Q: The target is a heavy metal transport/detoxification protein from the Terrabacteria group: MKKTIIIEGMSCGHCEKRVKKALEDFAEIESAEVSADNDQAVIDLNKAAEEDKLAAAIEAVGYKFIKIV

The starting antibody Fv is: VH: QVQLVQSGGEVKKPGASVKVSCKASGYGSDIHEVSWVRQAPGQGLEWMGWIDSVIDETKYAQKVQGRVSMTIDTHTSTANMELRSLRSDDTAVYYCAKKAQPSRGSPNLYGKLVWGQGTTVTVSS VL: DVVMTQSPLSLPVTLGQPASISCRSSQSVQGSEGQSYLSWFQQRPGQSPRRLIYKLSNRVSGVPDRFSGSGSGTDFTLKISRVEAEDVGVYYCMQNLEPPWTFGGGTKVEIK

Folding the sequences together gives this model.
Amino acid sequence: MKKTIIIEGMSCGHCEKRVKKALEDFAEIESAEVSADNDQAVIDLNKAAEEDKLAAAIEAVGYKFIKIV
Amino acid sequence: QVQLVQSGGEVKKPGASVKVSCKASGYGSDIHEVSWVRQAPGQGLEWMGWIDSVIDETKYAQKVQGRVSMTIDTHTSTANMELRSLRSDDTAVYYCAKKAQPSRGSPNLYGKLVWGQGTTVTVSS
Amino acid sequence: DVVMTQSPLSLPVTLGQPASISCRSSQSVQGSEGQSYLSWFQQRPGQSPRRLIYKLSNRVSGVPDRFSGSGSGTDFTLKISRVEAEDVGVYYCMQNLEPPWTFGGGTKVEIK
Repeated sequence: MKKTIIIEGMSCGHCEKRVKKALEDFAEIESAEVSADNDQAVIDLNKAAEEDKLAAAIEAVGYKFIKIV
Repeated sequence: QVQLVQSGGEVKKPGASVKVSCKASGYGSDIHEVSWVRQAPGQGLEWMGWIDSVIDETKYAQKVQGRVSMTIDTHTSTANMELRSLRSDDTAVYYCAKKAQPSRGSPNLYGKLVWGQGTTVTVSS
Repeated sequence: DVVMTQSPLSLPVTLGQPASISCRSSQSVQGSEGQSYLSWFQQRPGQSPRRLIYKLSNRVSGVPDRFSGSGSGTDFTLKISRVEAEDVGVYYCMQNLEPPWTFGGGTKVEIK
């Protein structure tokens, strides 16, 4: 199951690696494809994940969680 | 808002080493990534390198590669930069910088950097 | 290393008038989807730098809307629509697509 997280503040090329690491640390996430160009991360979930926990993880590494679409 | 407070200025002889510390305090003071930038007298900004403890990466500018070490101590919220084998052209003000930490529900801080006050390192014989 | 070239080196301006600062990169600073990783910094006299613009045209929170960034290819511009006295200082462009991140040489803005 794929979902897209809208993220603001990815101001550098390596920001994608940091967000990818934070998201892929979740057992619920099979993989994350992060694009600073598009202000988003596409996550492939193997089971449901709590939005508040995803938001906290992104904010902890310095970016703003906006929403999941 | 977080503040970065750097160690005091130093005068060194060529061939010595210097260690500049950068301590984060206040709201959002967790340190996971720090950039180091220097500015020689009357000159522009020069990126020296960066350390990221989230992805375990450290990158240095080619000009200082082999002479510089950067570390982060997350327990004390302190970043350190050590520059070895000092030369007269290492005379500069040294800055640390980190991203401002956003929080949910607040106005965004995205793209904002917090800078230390600068540390003057003078290398003279 | 990506070389960033700024012009002019010094820019005397009249209060209330527009100002424009140019920056050119020696190679592309675009990500895989075409976004340019070009930042603008301001350093007021005696102060630490601050970022004004990231990713070409995104204003950092708290930066007045008289500052705007634009560009195409390897040519970039910072514009100040109406210069105020507090805008005195040195302005730097920087690419941060990939390390080493590199600054331009700076443009000193001063009131004439």

A: Every structure and binding outcome here is predicted by computation, not measured.

Q: Numbering each chain sequentially, the first variant has heavy-chain D to E at position 52, plus light-chain S to D at 32 and L to V at 97. D52 salt-bridges target R18, S32 has a backbone hydrogen bond to target D37, and L97 grazes target G13 and H14. True or false: it binds about as well as the start?

A: False; it is predicted to bind worse, so the start remains the incumbent. No reliable bound arrangement emerges to show why.

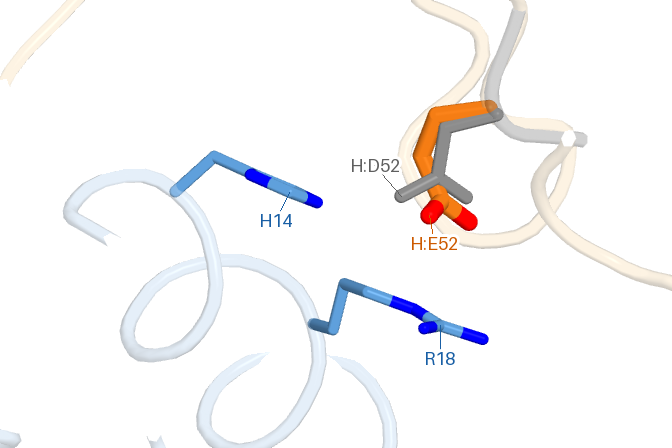
Heavy-chain D to E at position 52 near target H14 and R18, with the old side chain gray, the new orange and target residues blue. These views use one predicted model apiece and draw its polar contacts as dashes; some don't hold up in repeat predictions, and the text doesn't count them.

Q: Light-chain N96 lies against target C12 and hydrogen-bonds to the backbones of S11 and G13. Is N to D at position 96 likely to harm binding?

A: No, it is predicted to be neutral, and the incumbent stays. Aspartate keeps the C12 and G13 contacts but loses the S11 bond, which therefore seems dispensable.

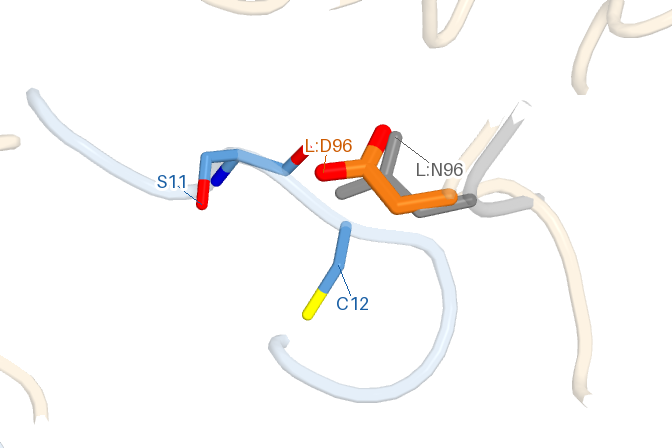
Light-chain N to D at position 96, with target S11 and C12.

Q: Heavy-chain Y110 rests against target E8, G9 and K64. What is Y to I at position 110 likely to do to binding?

A: It is predicted to enhance binding greatly, and this variant becomes the incumbent. Isoleucine keeps the E8 and K64 contacts. A smaller side chain may fit more comfortably, though the contacts alone do not explain so large a gain.

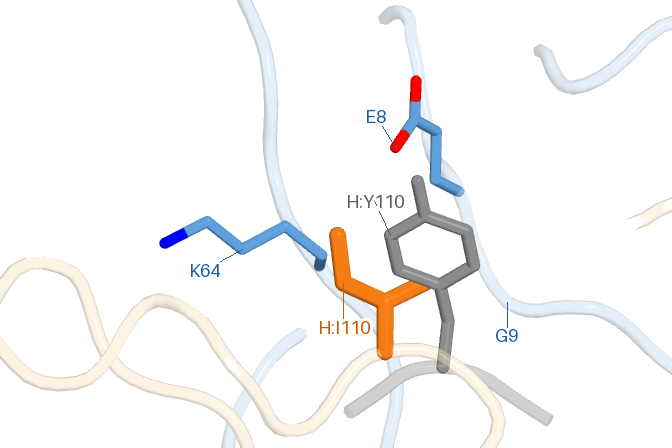
Heavy-chain Y to I at position 110, with target E8, G9 and K64.

Q: Take heavy-chain K to H at position 99, P to H at 102 and S to R at 103. K99 touches target Y63 near R18, P102 lies along target G62, Y63 and K64, and S103 has no stable contact. Should this variant keep, gain or lose binding?

A: It is expected to lose binding and is dropped. H99 hydrogen-bonds to target S11, H102 retains only target K64, and R103 brushes target E59. Lost packing around target Y63 may be responsible.

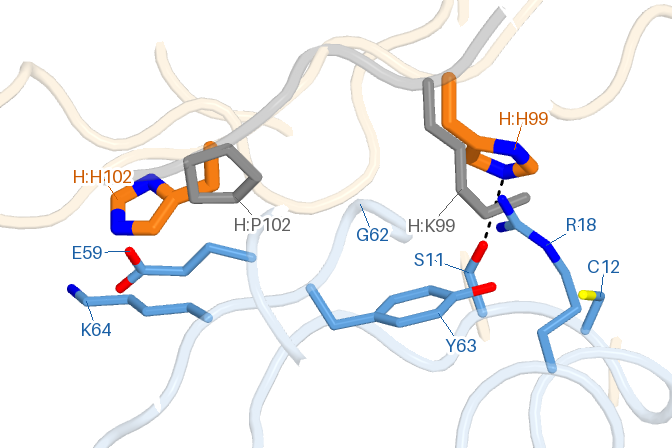
Heavy-chain P to H at position 102 and K to H at 99, with target S11, G62, Y63 and K64.

Q: Consider heavy-chain H to Q at position 32 and I to V at 55, with light-chain N to D at 96. H32 grazes target A60, I55 meets target H14 and K17, and N96 contacts target S11 through G13. Can these be regarded as beneficial?

A: Yes, predicted binding improves, and all three carry forward. Q32 skims target R18, A60 and V61, V55 meets target K17 and R18, and D96 again loses the S11 bond. New hydrogen bonds from heavy-chain D52, Q101 and R104 to target H14, A60 and E59, respectively, may help, but no single mutation can be credited.

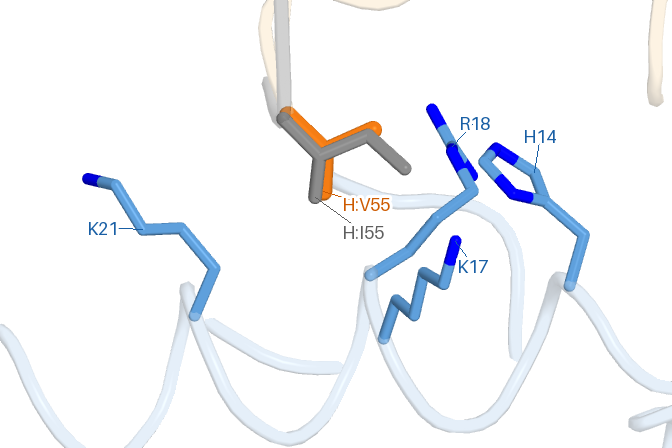
Heavy-chain I to V at position 55, with target H14, K17, R18 and K21.

Q: Next come heavy-chain I to L at position 110, plus light-chain Y to F at 37 and Y to D at 54. I110 touches target E8 and K64, and Y54 target G9 and S11. Y37 covers target S11, C12, A36 and D37, hydrogen-bonding to the last. True or false: variant and incumbent bind about equally?

A: False; modelled binding is far worse, and the incumbent stands. L110 touches target E8 and G9, F37 keeps only target S11, and D54 disengages. Removing the hydroxyl that held target D37, or the ring at light-chain 54, could plausibly contribute.

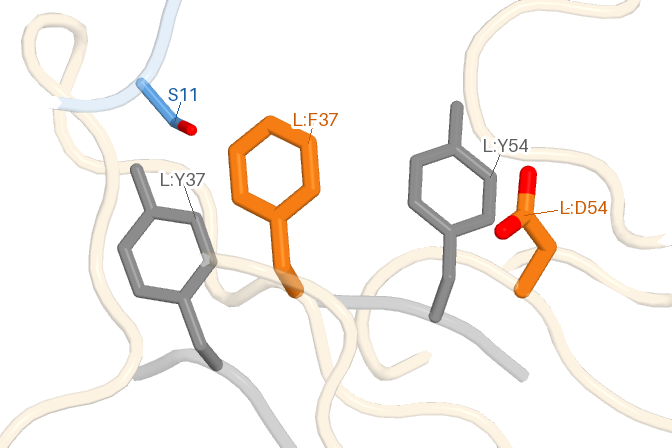
Light-chain Y to F at position 37 and Y to D at 54 near target S11, with the old binder overlaid on the new pose.

Q: Another variant has heavy-chain N to E at position 108, plus light-chain E to Q at 98 and W to E at 101. Only W101 has a stable contact, with target C12. Is this likely to be harmful?

A: No, it is predicted to be beneficial and becomes the incumbent. None of the new residues holds the target steadily, and heavy-chain R104 loses contacts with target E51, A55 and E59, so the contacts leave the gain unexplained.

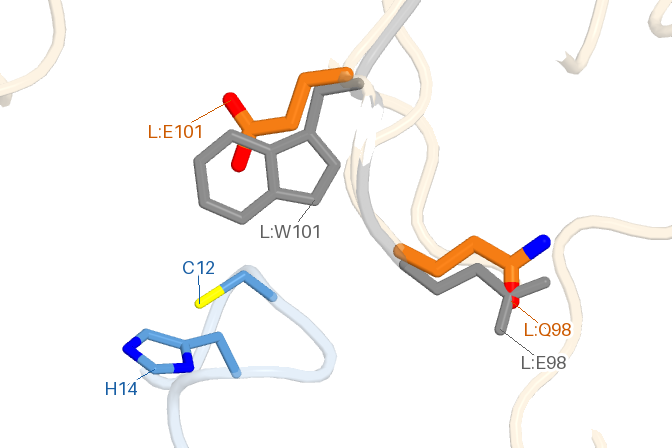
Light-chain W to E at position 101 and E to Q at 98, with target C12 and H14.

Q: What are heavy-chain P to A at position 102, light-chain S to K at 32 and light-chain P to L at 99 likely to do? P102 covers target G62 through K64, S32 grazes target D37, and P99 has no stable contact.

A: They are expected to diminish binding and are discarded. K32 makes a backbone hydrogen bond to target D37 and L99 reaches target H14, but A102 has only a backbone bond to target G62. Losing proline's packing may outweigh the additions.

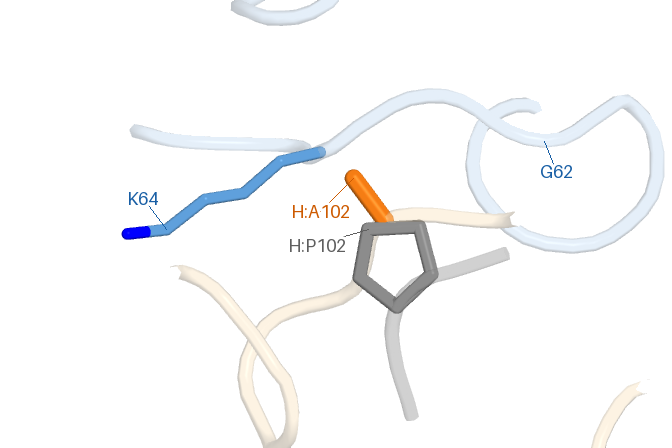
Heavy-chain P to A at position 102 near target G62 and K64, with the old binder overlaid on the new pose.

Q: Take heavy-chain G to Q at position 111, plus light-chain G to Q at 34 and L to Y at 97. G111 brushes target G9, G34 has a backbone bond to target D37, and L97 skims target G13. Is binding kept, gained or lost?

A: A large loss is predicted, so the incumbent stays. Q111 hydrogen-bonds to target G9 and S11, Q34 keeps its bond, and Y97 makes no lasting contact. Heavy-chain bonds to target H14 and A60 disappear, suggesting that added bulk shifts the fit.

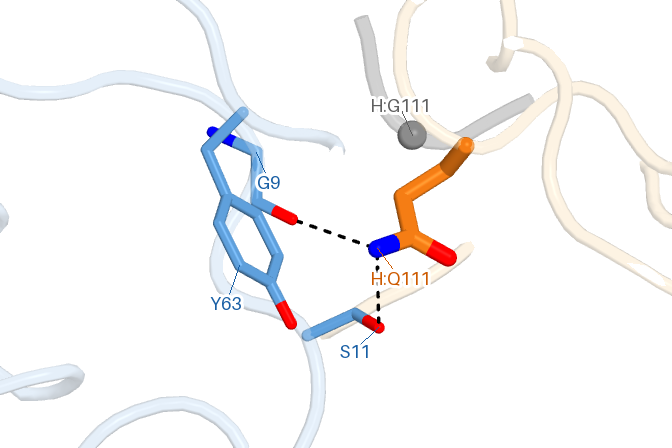
Heavy-chain G to Q at position 111, with target G9, S11 and Y63.

Q: Can heavy-chain P to A at position 102, where proline lies along target G62 through K64, be considered beneficial alone?

A: No, it is computed to be detrimental and is not kept. Alanine again has only the backbone bond to G62, suggesting that proline's ring supplies useful packing and perhaps loop rigidity.

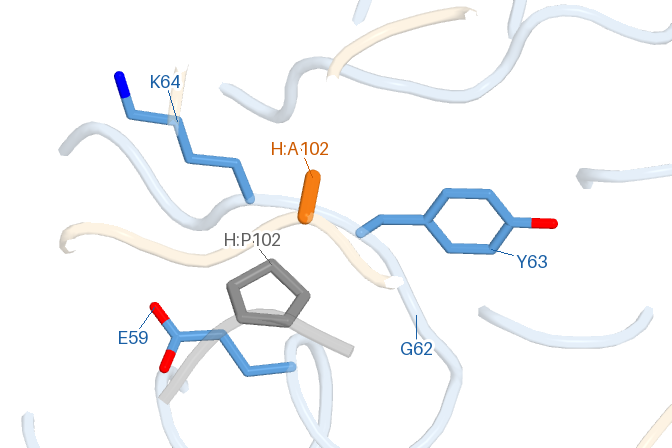
Heavy-chain P to A at position 102, with target E59, G62, Y63 and K64.

Q: Light-chain S32 lightly contacts target D37. True or false: S to K at position 32 alone leaves binding about equal?

A: True, as predicted, and the incumbent remains. Lysine also only grazes D37, so the opposite charges apparently form no useful pair.

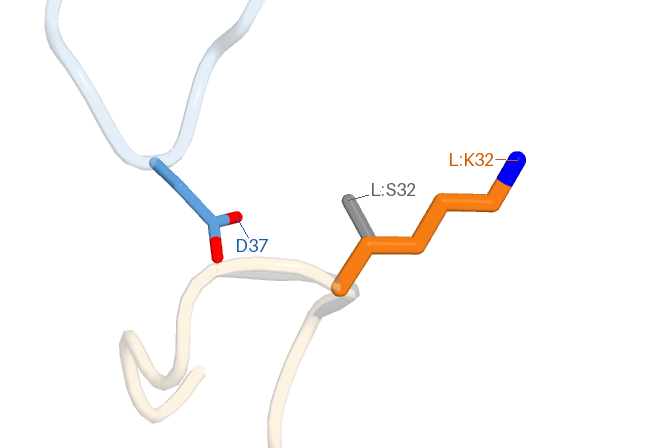
Light-chain S to K at position 32, with target D37.

Q: Consider heavy-chain D to E at position 52, S to K at 103 and I to L at 110. D52 bonds to target H14 and R18, S103 brushes target E59, and I110 meets target E8 and K64. Is harm likely?

A: Yes, predicted binding falls, and the variant is dropped. K103 and L110 keep the same partners, while E52 retains the R18 salt bridge but loses the H14 hydrogen bond. Glutamate may be too long, though its effect is not isolated.

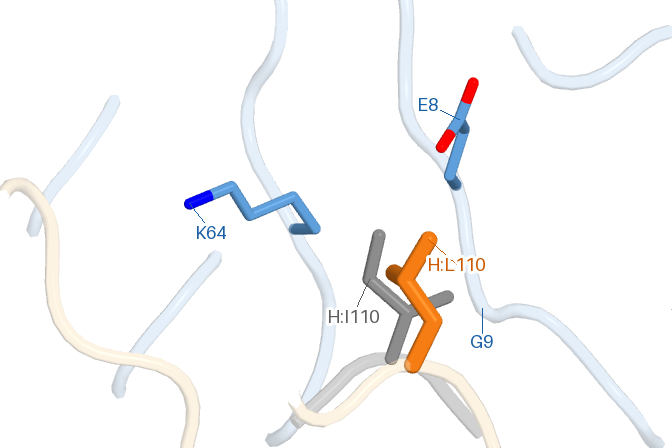
Heavy-chain I to L at position 110, with target E8, G9 and K64.

Q: What should heavy-chain W to F at position 50, plus light-chain G to A at 31 and Y to R at 54, do to binding? W50 touches target H14, G31 grazes target D37, and Y54 covers target G9 and S11, hydrogen-bonding to G9's backbone.

A: They are predicted to diminish it sharply and are discarded. F50 and A31 keep their contacts, but R54 retains only packing against G9. Light-chain E33 also sits near the like-charged target D37. Either change might contribute.

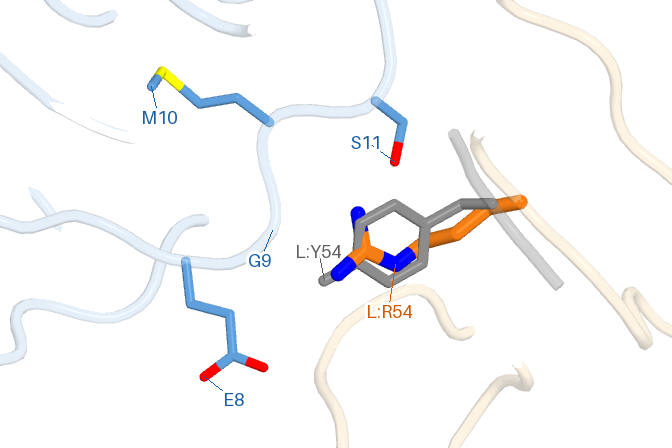
Light-chain Y to R at position 54, with target E8, G9, M10 and S11.

Q: Light-chain Q35 rests on target D37 and makes a backbone hydrogen bond to it. Would Q to M at position 35 keep, gain or lose binding?

A: It is expected to keep binding, leaving the incumbent in place. Methionine preserves both contacts, probably because neither needs the side-chain amide.

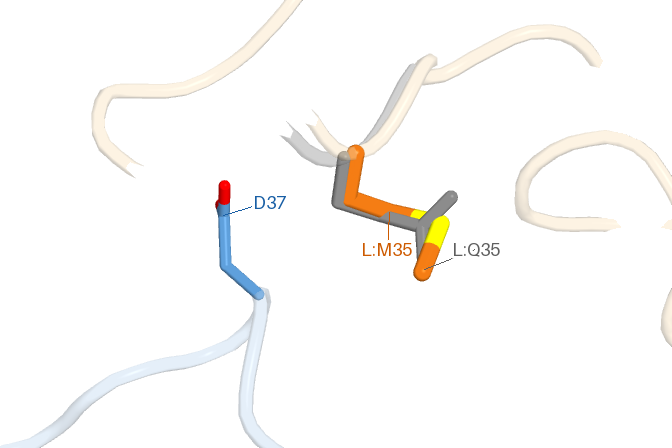
Light-chain Q to M at position 35, with target D37.

Q: Light-chain G31 only skims target D37. Can G to A at position 31 alone count as beneficial?

A: No, it is predicted to be highly detrimental and is not kept. Alanine still skims D37, while light-chain E33 trades target N38 for S35. These small shifts hardly explain the loss; the loop may need a backbone shape that favors glycine. This mutation could also account for the large loss in the earlier trio containing it.

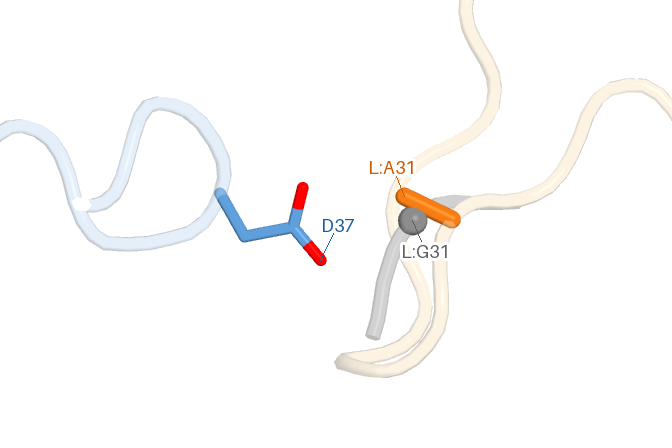
Light-chain G to A at position 31, with target D37.

Q: Take heavy-chain D to I at position 52 and I to L at 110, with light-chain G to Q at 31. D52 holds target H14 and R18, I110 meets target E8 and K64, and G31 brushes target D37. True or false: this variant roughly matches the incumbent?

A: False; predicted binding is far worse, and the incumbent stays. No dependable complex emerges, so the removed charge and the lost glycine are only suspects.

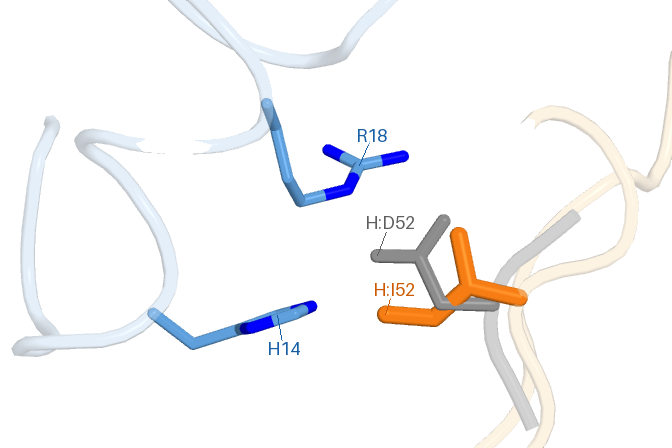
Heavy-chain D to I at position 52 near target H14 and R18, with the variant overlaid on the earlier design's pose.

Q: Which design is best overall?

A: The incumbent, predicted to bind far better than the start, with a confidently modelled interface: VH: QVQLVQSGGEVKKPGASVKVSCKASGYGSDIQEVSWVRQAPGQGLEWMGWIDSVVDETKYAQKVQGRVSMTIDTHTSTANMELRSLRSDDTAVYYCAKKAQPSRGSPELIGKLVWGQGTTVTVSS VL: DVVMTQSPLSLPVTLGQPASISCRSSQSVQGSEGQSYLSWFQQRPGQSPRRLIYKLSNRVSGVPDRFSGSGSGTDFTLKISRVEAEDVGVYYCMQDLQPPETFGGGTKVEIK

Its mutations give heavy-chain Q32, V55, E108 and I110, and light-chain D96, Q98 and E101.

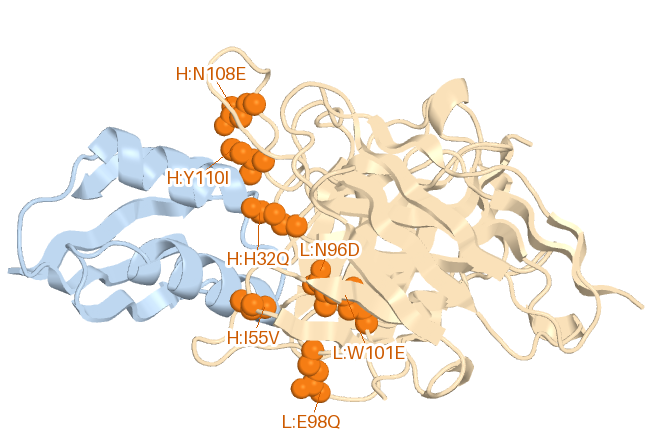
The final complex, with the target pale blue, the binder pale orange and side chains that differ from the start as orange spheres.

Q: What does this target want from a binder?

A: From single mutations, the predictions favor isoleucine over tyrosine at heavy-chain 110 against target E8 and K64, proline at heavy-chain 102 along target G62 through K64, and glycine at light-chain 31 beside target D37.

Less directly, they favor acidic heavy-chain D52 and E57 opposite target R18 and K17, with hydrophobic packing from heavy-chain W50, V54 and V55. Light-chain Y37 and Y54 supply packing and hydrogen bonds around target D37, G9 and S11, and light-chain K55 pairs with target D39.

Light-chain positions 32, 35 and 96 tolerate the single mutations tried. The predictions argue against replacing light-chain G31 or heavy-chain P102 and, from combined mutations only, against disturbing heavy-chain D52, heavy-chain G111 or those two tyrosines.